The target is a T9SS type A sorting domain-containing protein from Psychroserpens, possibly just one domain of it.

Target sequence: MTYNGLINLLTLNSPRPIDTIEVFNMLGQRIIGVDSQNTIQNIDMSNVQSGAYIVMVSIGDQTKAIRVIKQ

Starting antibody Fv (heavy chain H:, light chain L:, each numbered sequentially): VH: QVQLQQSGAEVKKPGESLKISCKGSGYFFIAAFYGWVRQMPGKGLEWMGIIDGLDSDTRYSPSFQGQVTISADKSISTAYMQWSSLKASDTAMYYCARAIPTEPGYSSGLDGLLIDIWGQGTMVTVSS VL: DIQMTQSPSTLSASVGDRVTITCRASQSISNYLAWYQQKPGKAPKLLIYQASTLQSGVPSRFSGSESGTEFTLTISSLQPDDFATYYCQQYDSLPQTFGQGTKLEIK

Computed backbone of the complex, before any changes:
Amino acid sequence: MTYNGLINLLTLNSPRPIDTIEVFNMLGQRIIGVDSQNTIQNIDMSNVQSGAYIVMVSIGDQTKAIRVIKQ
Amino acid sequence: QVQLQQSGAEVKKPGESLKISCKGSGYFFIAAFYGWVRQMPGKGLEWMGIIDGLDSDTRYSPSFQGQVTISADKSISTAYMQWSSLKASDTAMYYCARAIPTEPGYSSGLDGLLIDIWGQGTMVTVSS
Amino acid sequence: DIQMTQSPSTLSASVGDRVTITCRASQSISNYLAWYQQKPGKAPKLLIYQASTLQSGVPSRFSGSESGTEFTLTISSLQPDDFATYYCQQYDSLPQTFGQGTKLEIK
């Protein structure tokens, strides 16, 4: 799985269709939740404050965490 | 409230082992990094090392490499530092500290990590 | 390793004074410089990061500046609460390093 953490757009690319994507801030609050059926999913980050975030990606029964820095 | 709570003061003898803890609360533990800083009595601050809260990637200051082990248990939001055999010269205050990146695009390295929150410190006294 | 040379080691001043503490890096660290305040028996507190950005909740009488590899912390009008030890720290590269500290004492 690959990703691109641009200023206003987070792009997730997976070899299998992504089930869900959740973005959490430093406080552990979920600020974005997206249901997907795509192998490539864009997440609009334009209204997200600068800082570090954890992106939880679920595919089947597996979940992977990715640290993303937003400008 | 964001805070780091360290384990209590320790009085030990040379040769004994010790593991001290640093529990993060009020924020998402795995979003940050955890540093350890030594302050010997009456002296300045010394950076000892850092661990990634997400994957436990760990780096040590050359001055402390091989002398302590830094670890974390993300399931309980806790970072640790341990000695296998304490020396009298290990007598000091030990701070844990939360470190965060401050600039976008600085996502893959351990450079550029700002210490923004400090634990209250754990005083370790080693005497015969 | 990057050496941080902080001066002066001790500074005596009166309430209301303008004080300046300097820190010099042995090589370029860009703006990855932080200032910390520490009072006896307490953990350090972040004052300034990125050389000149004031941390939330820190009084505006504190300011930071940089010129090349030289960094300054300025307190524009010293208050009783400001008597403490101040440390600079580079966080550009590992190992991170602190200056030796400046003890600010009441005259």

All structures and effects described here are a model's predictions, plausible but not verified by experiment.

## Design 1

If you tried F to G at position H:28, what would you anticipate for binding?

Result: A predicted decline. In CDR-H1, H:F28 rests against target F24, G28 and I54 and makes a backbone hydrogen bond with M26. Glycine yields no reliable pose, probably because it removes a hydrophobic anchor and loosens the loop. The starting design remains the baseline.

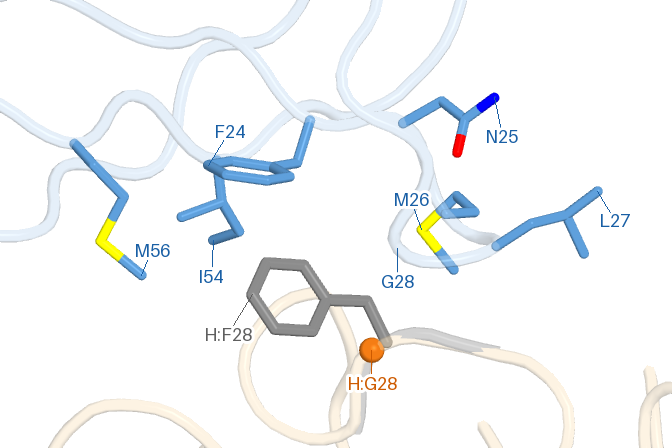
F to G at H:28 near target F24, G28 and I54, with the old side chain gray, the new orange and the target blue. These views use one predicted model apiece and draw its polar contacts as dashes; the text follows the consensus of the predictions, so the two can differ.

## Design 2

Is the binder worse than the baseline after Y to W at position H:27?

Result: No, it is predicted to bind better. Both CDR-H1 rings only graze target M26 and L27, so the contacts leave the gain unexplained. This becomes the baseline.

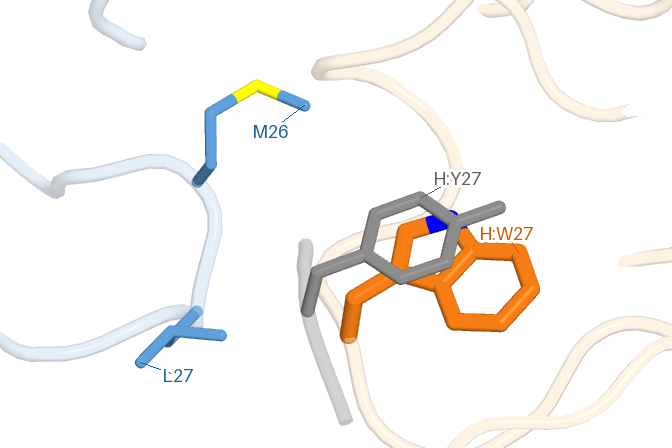
Y to W at H:27, beside target M26 and L27.

## Design 3

Sorry to bother you, but is F to Y at position H:33 favourable for binding?

Result: No, it is predicted to be strongly unfavourable. H:F33, in CDR-H1, lies against target R67, and tyrosine leaves the pose uncertain. The added hydroxyl may be hard to accommodate. The baseline stays.

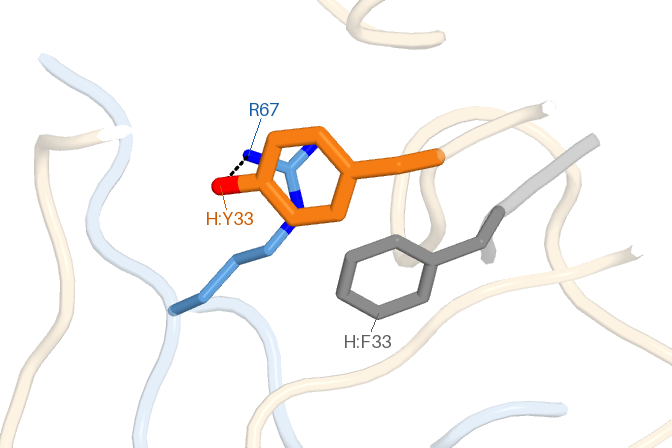
F to Y at H:33, beside target R67.

## Design 4

Tighter or looser binding after D to E at position H:52?

Result: Much looser, the model predicts. H:D52, in CDR-H2, forms a salt bridge with target R67. Glutamate keeps the charge but gives no dependable pose, suggesting that side-chain length matters too. H:D52 stays.

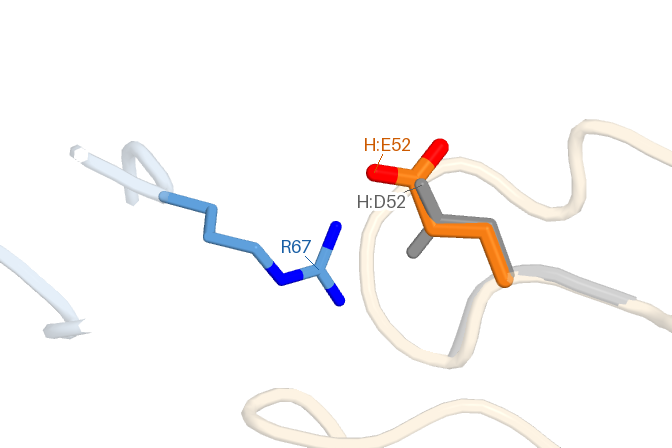
D to E at H:52, overlaid on the earlier pose near target R67.

## Design 5

What would you expect from E to L at position H:103 with L to R at H:110?

Result: A predicted improvement. Neither original CDR-H3 residue holds a steady contact. H:L103 now brushes target I69 and Q71, while H:R110 finds no lasting partner. Leucine may suit hydrophobic I69, but neither substitution is tested alone. Both join the baseline.

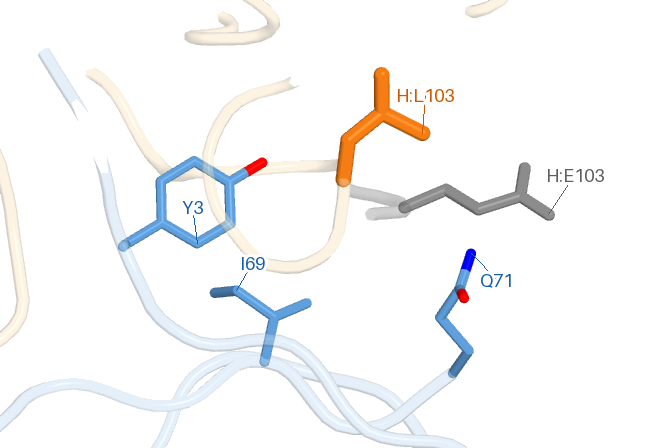
E to L at H:103, near target Y3, I69 and Q71.

## Design 6

Does D to Y at position H:52 make a worse binder than the baseline?

Result: Yes, far worse in the prediction. A bulky, neutral ring cannot supply the salt bridge to target R67, and no trustworthy pose emerges. As with glutamate, the site seems to need a short acid. H:D52 stays.

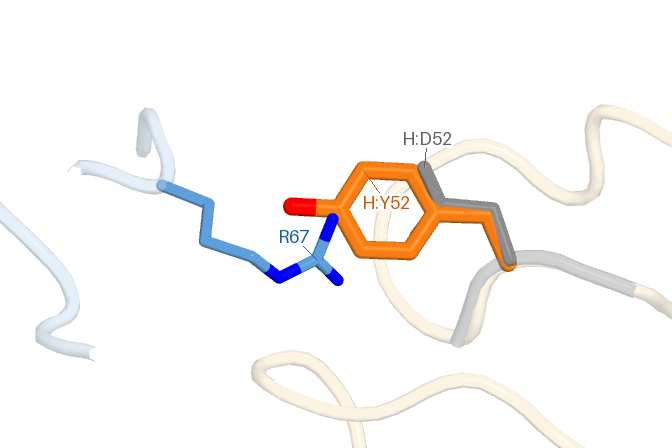
D to Y at H:52, overlaid on the earlier pose near target R67.

## Design 7

Could you say whether P to F at position H:101 favours binding?

Result: No, it is predicted to be unfavourable. H:P101, in CDR-H3, sits against target A52 and I69. Phenylalanine keeps I69 and reaches Y3 and R67, but leaves A52. Proline's compact shape or rigidity may matter more than extra reach. It stays.

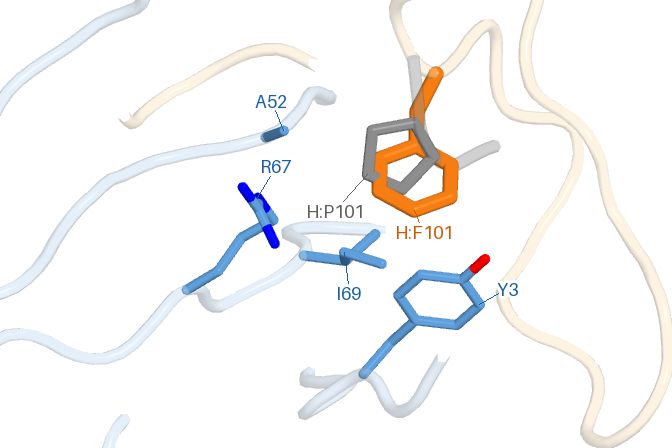
P to F at H:101, among target Y3, A52, R67 and I69.

## Design 8

Tighter or looser after G to R at position H:26, R to Y at H:59, G to I at H:105 and L to D at H:113?

Result: Predicted to be much looser. H:26 skims target L27 either way, H:59 and H:113 lose faint contacts with M1, and H:I105 gains one with Y3. These small shifts across the three heavy-chain CDRs hardly explain the drop. None is kept.

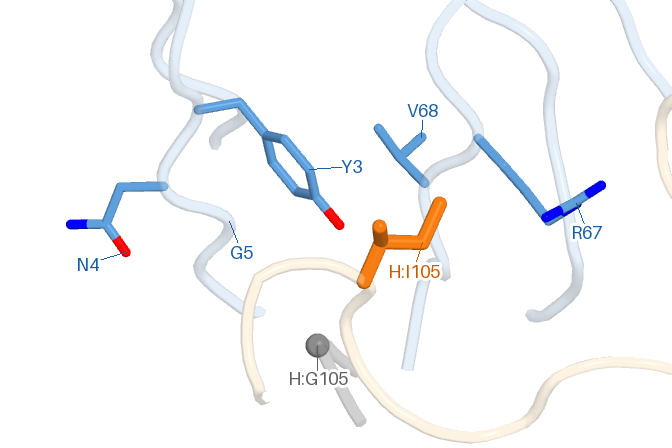
G to I at H:105, near target Y3, N4 and G5.

## Design 9

What would you anticipate from L to N at position H:103 with Y to P at H:106?

Result: Essentially no predicted change. H:103 still grazes target Q71 but no longer I69, and H:106 loses its packing with Y3. Elsewhere in CDR-H3, H:D111 gains a backbone hydrogen bond to Y3 and H:L113 settles against it, perhaps compensating. The baseline stays.

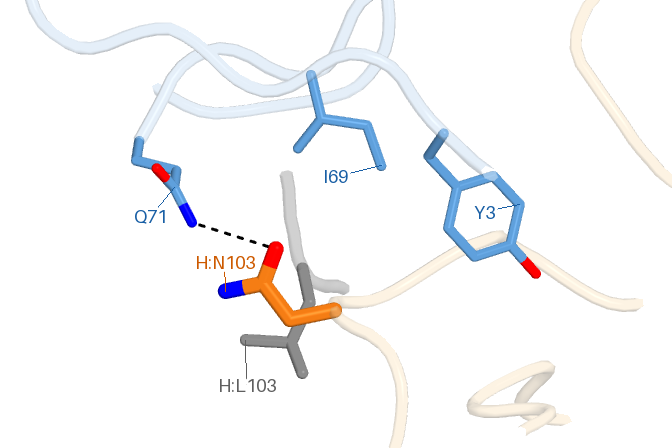
L to N at H:103, near target Y3, I69 and Q71.

## Design 10

Is binding worse after D to Y at position H:52, G to Q at H:53, G to H at H:105 and Y to E at H:106?

Result: Yes, it is predicted to be far worse. The baseline meets target R67 through H:D52 and, lightly, H:G53, and meets Y3 through H:Y106. The variant has no reliable pose. Tyrosine at H:52 does comparable harm alone, so the others cannot be judged. None is kept.

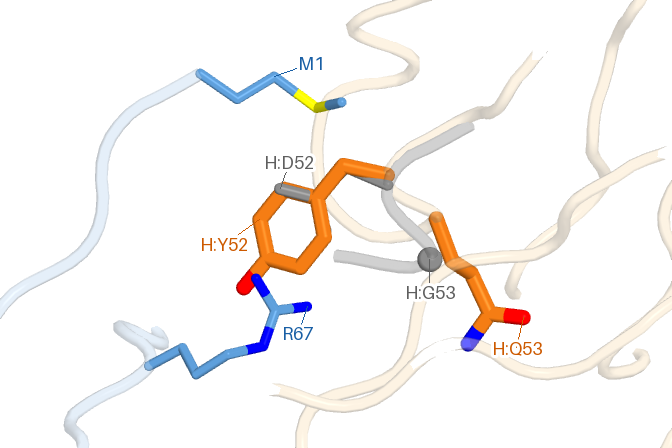
D to Y at H:52 and G to Q at H:53, overlaid on the earlier pose near target M1 and R67.

## Design 11

May I ask whether combining F to Y at position H:33, T to S at H:102, D to R at H:111 and L to V at L:94 is favourable?

Result: No, the prediction is unfavourable. H:Y33 still lies against target R67 and adds a hydrogen bond to it, but loses M1. The other positions, in CDR-H3 and CDR-L3, lack steady contacts before and after. Tyrosine is again suspect, though not isolated here. The baseline stays.

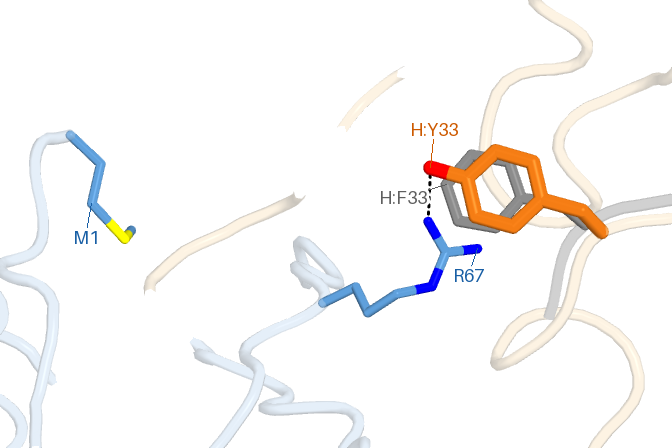
F to Y at H:33, beside target M1 and R67.

## Design 12

Tighter or looser binding after F to M at position H:28?

Result: Tighter, as modelled. Methionine keeps target F24, G28 and I54 and the backbone hydrogen bond with M26, though it no longer packs against M26. H:S107 also gains contact with Y3. Unlike glycine, methionine offers hydrophobic bulk, and it may fit more easily than a rigid ring. This becomes the baseline.

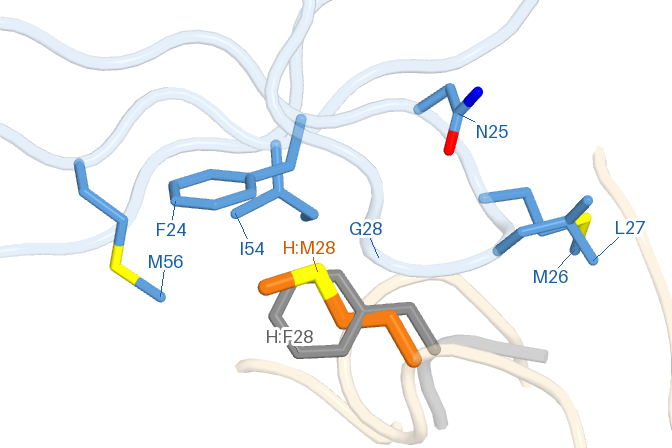
F to M at H:28, near target F24, M26, G28 and I54.

## Design 13

If you tried A to N at position H:31, what would you expect?

Result: A predicted decline. Both CDR-H1 residues contact target M26 and I54, but asparagine loses the backbone hydrogen bond to R67. A polar amide probably suits this hydrophobic patch poorly. The baseline stays.

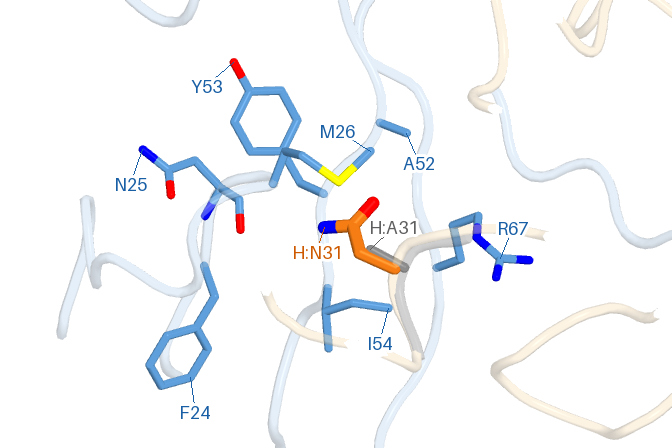
A to N at H:31, near target M26, I54 and R67.

## Design 14

Is the binder worse than the baseline after D to T at position H:55?

Result: No, predicted binding is about the same. This CDR-H2 position loses a faint contact with target T2. H:D57 also loses its hydrogen bond to the M1 backbone, and H:Y106 leaves I69, suggesting these contacts are dispensable. The baseline stays.

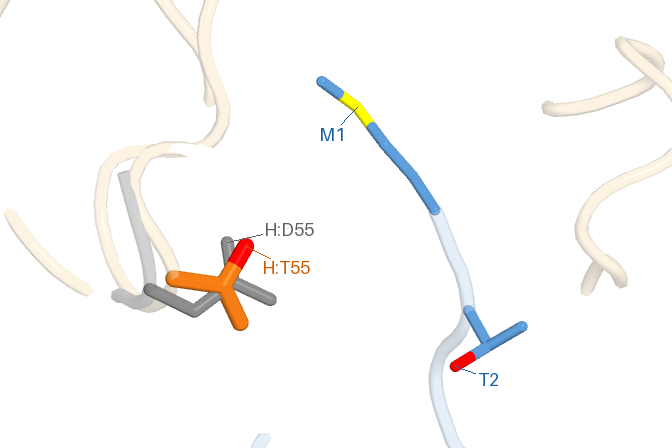
D to T at H:55, near target M1 and T2.

## Design 15

Could you say whether A to V at position H:31, I to L at H:100, T to V at H:102 and Y to S at H:106 together favour binding?

Result: Yes, they are predicted to be favourable. H:V31 keeps target M26, I54 and the bond to R67, and adds A52 and Y53. H:100 stays against M26, H:V102 brushes I69, and H:106 gives up Y3 and I69. Elsewhere, H:P104 gains Q71, while H:D57, H:L103 and H:S107 lose contacts. Valine plausibly fills the hydrophobic patch better, but no single substitution can be credited. All four join the baseline.

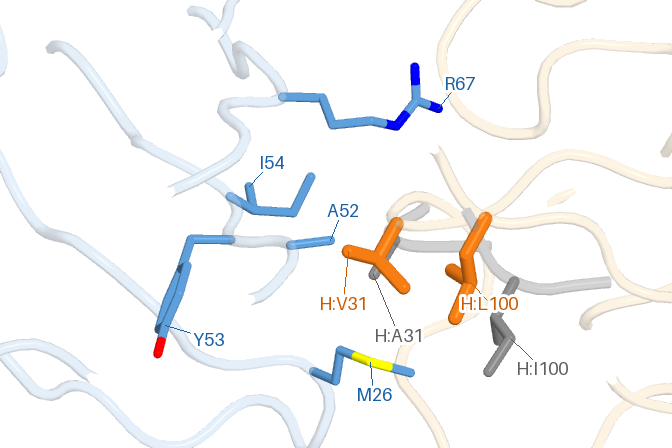
A to V at H:31 and I to L at H:100, near target M26, A52, Y53 and I54.

## Design 16

Tighter or looser after I to Y at position H:50, L to V at H:100, P to I at H:101 and D to I at H:111?

Result: Much looser, the model predicts. H:50 nearly loses target M1, H:100 keeps M26, and H:101 keeps I69 but trades Y3 for A52. H:111 swaps its backbone hydrogen bond to Y3 for one with M1, and lies against both. H:V31 loses A52 and H:P104 loses Q71. Replacing proline may again disturb CDR-H3, though the cause is not isolated. None is kept.

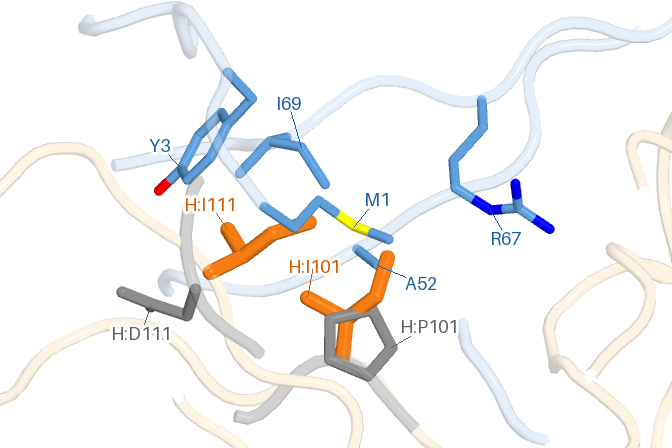
P to I at H:101 and D to I at H:111, near target M1, Y3, A52 and I69.

## What the predictions favor

Design 15 is the best overall, with a confident modelled interface and far better predicted binding than the start. It carries H:W27, H:M28, H:V31, H:L100, H:V102, H:L103, H:S106 and H:R110.

Final sequence: VH: QVQLQQSGAEVKKPGESLKISCKGSGWMFIVAFYGWVRQMPGKGLEWMGIIDGLDSDTRYSPSFQGQVTISADKSISTAYMQWSSLKASDTAMYYCARALPVLPGSSSGRDGLLIDIWGQGTMVTVSS VL: DIQMTQSPSTLSASVGDRVTITCRASQSISNYLAWYQQKPGKAPKLLIYQASTLQSGVPSRFSGSESGTEFTLTISSLQPDDFATYYCQQYDSLPQTFGQGTKLEIK

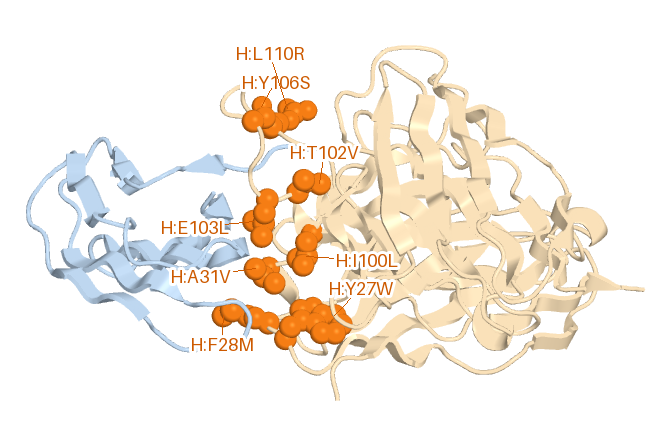
The final complex, target pale blue and binder pale orange, with changed side chains as orange spheres.

The heavy chain carries the interface. Around target R67, the predictions favor aspartate at H:52, phenylalanine at H:33, packing from H:L54, and backbone hydrogen bonds from H:30 and H:31. The patch around target M26 and I54 prefers hydrophobic side chains: tryptophan at H:27, methionine at H:28, a small one at H:31, and support from H:I30 and H:L100. Proline at H:101 suits target Y3 and I69.

The predictions argue against glycine at H:28, asparagine at H:31, tyrosine at H:33, a longer or aromatic residue at H:52, and a bulkier one at H:101. Positions H:55 and H:106 appear more forgiving.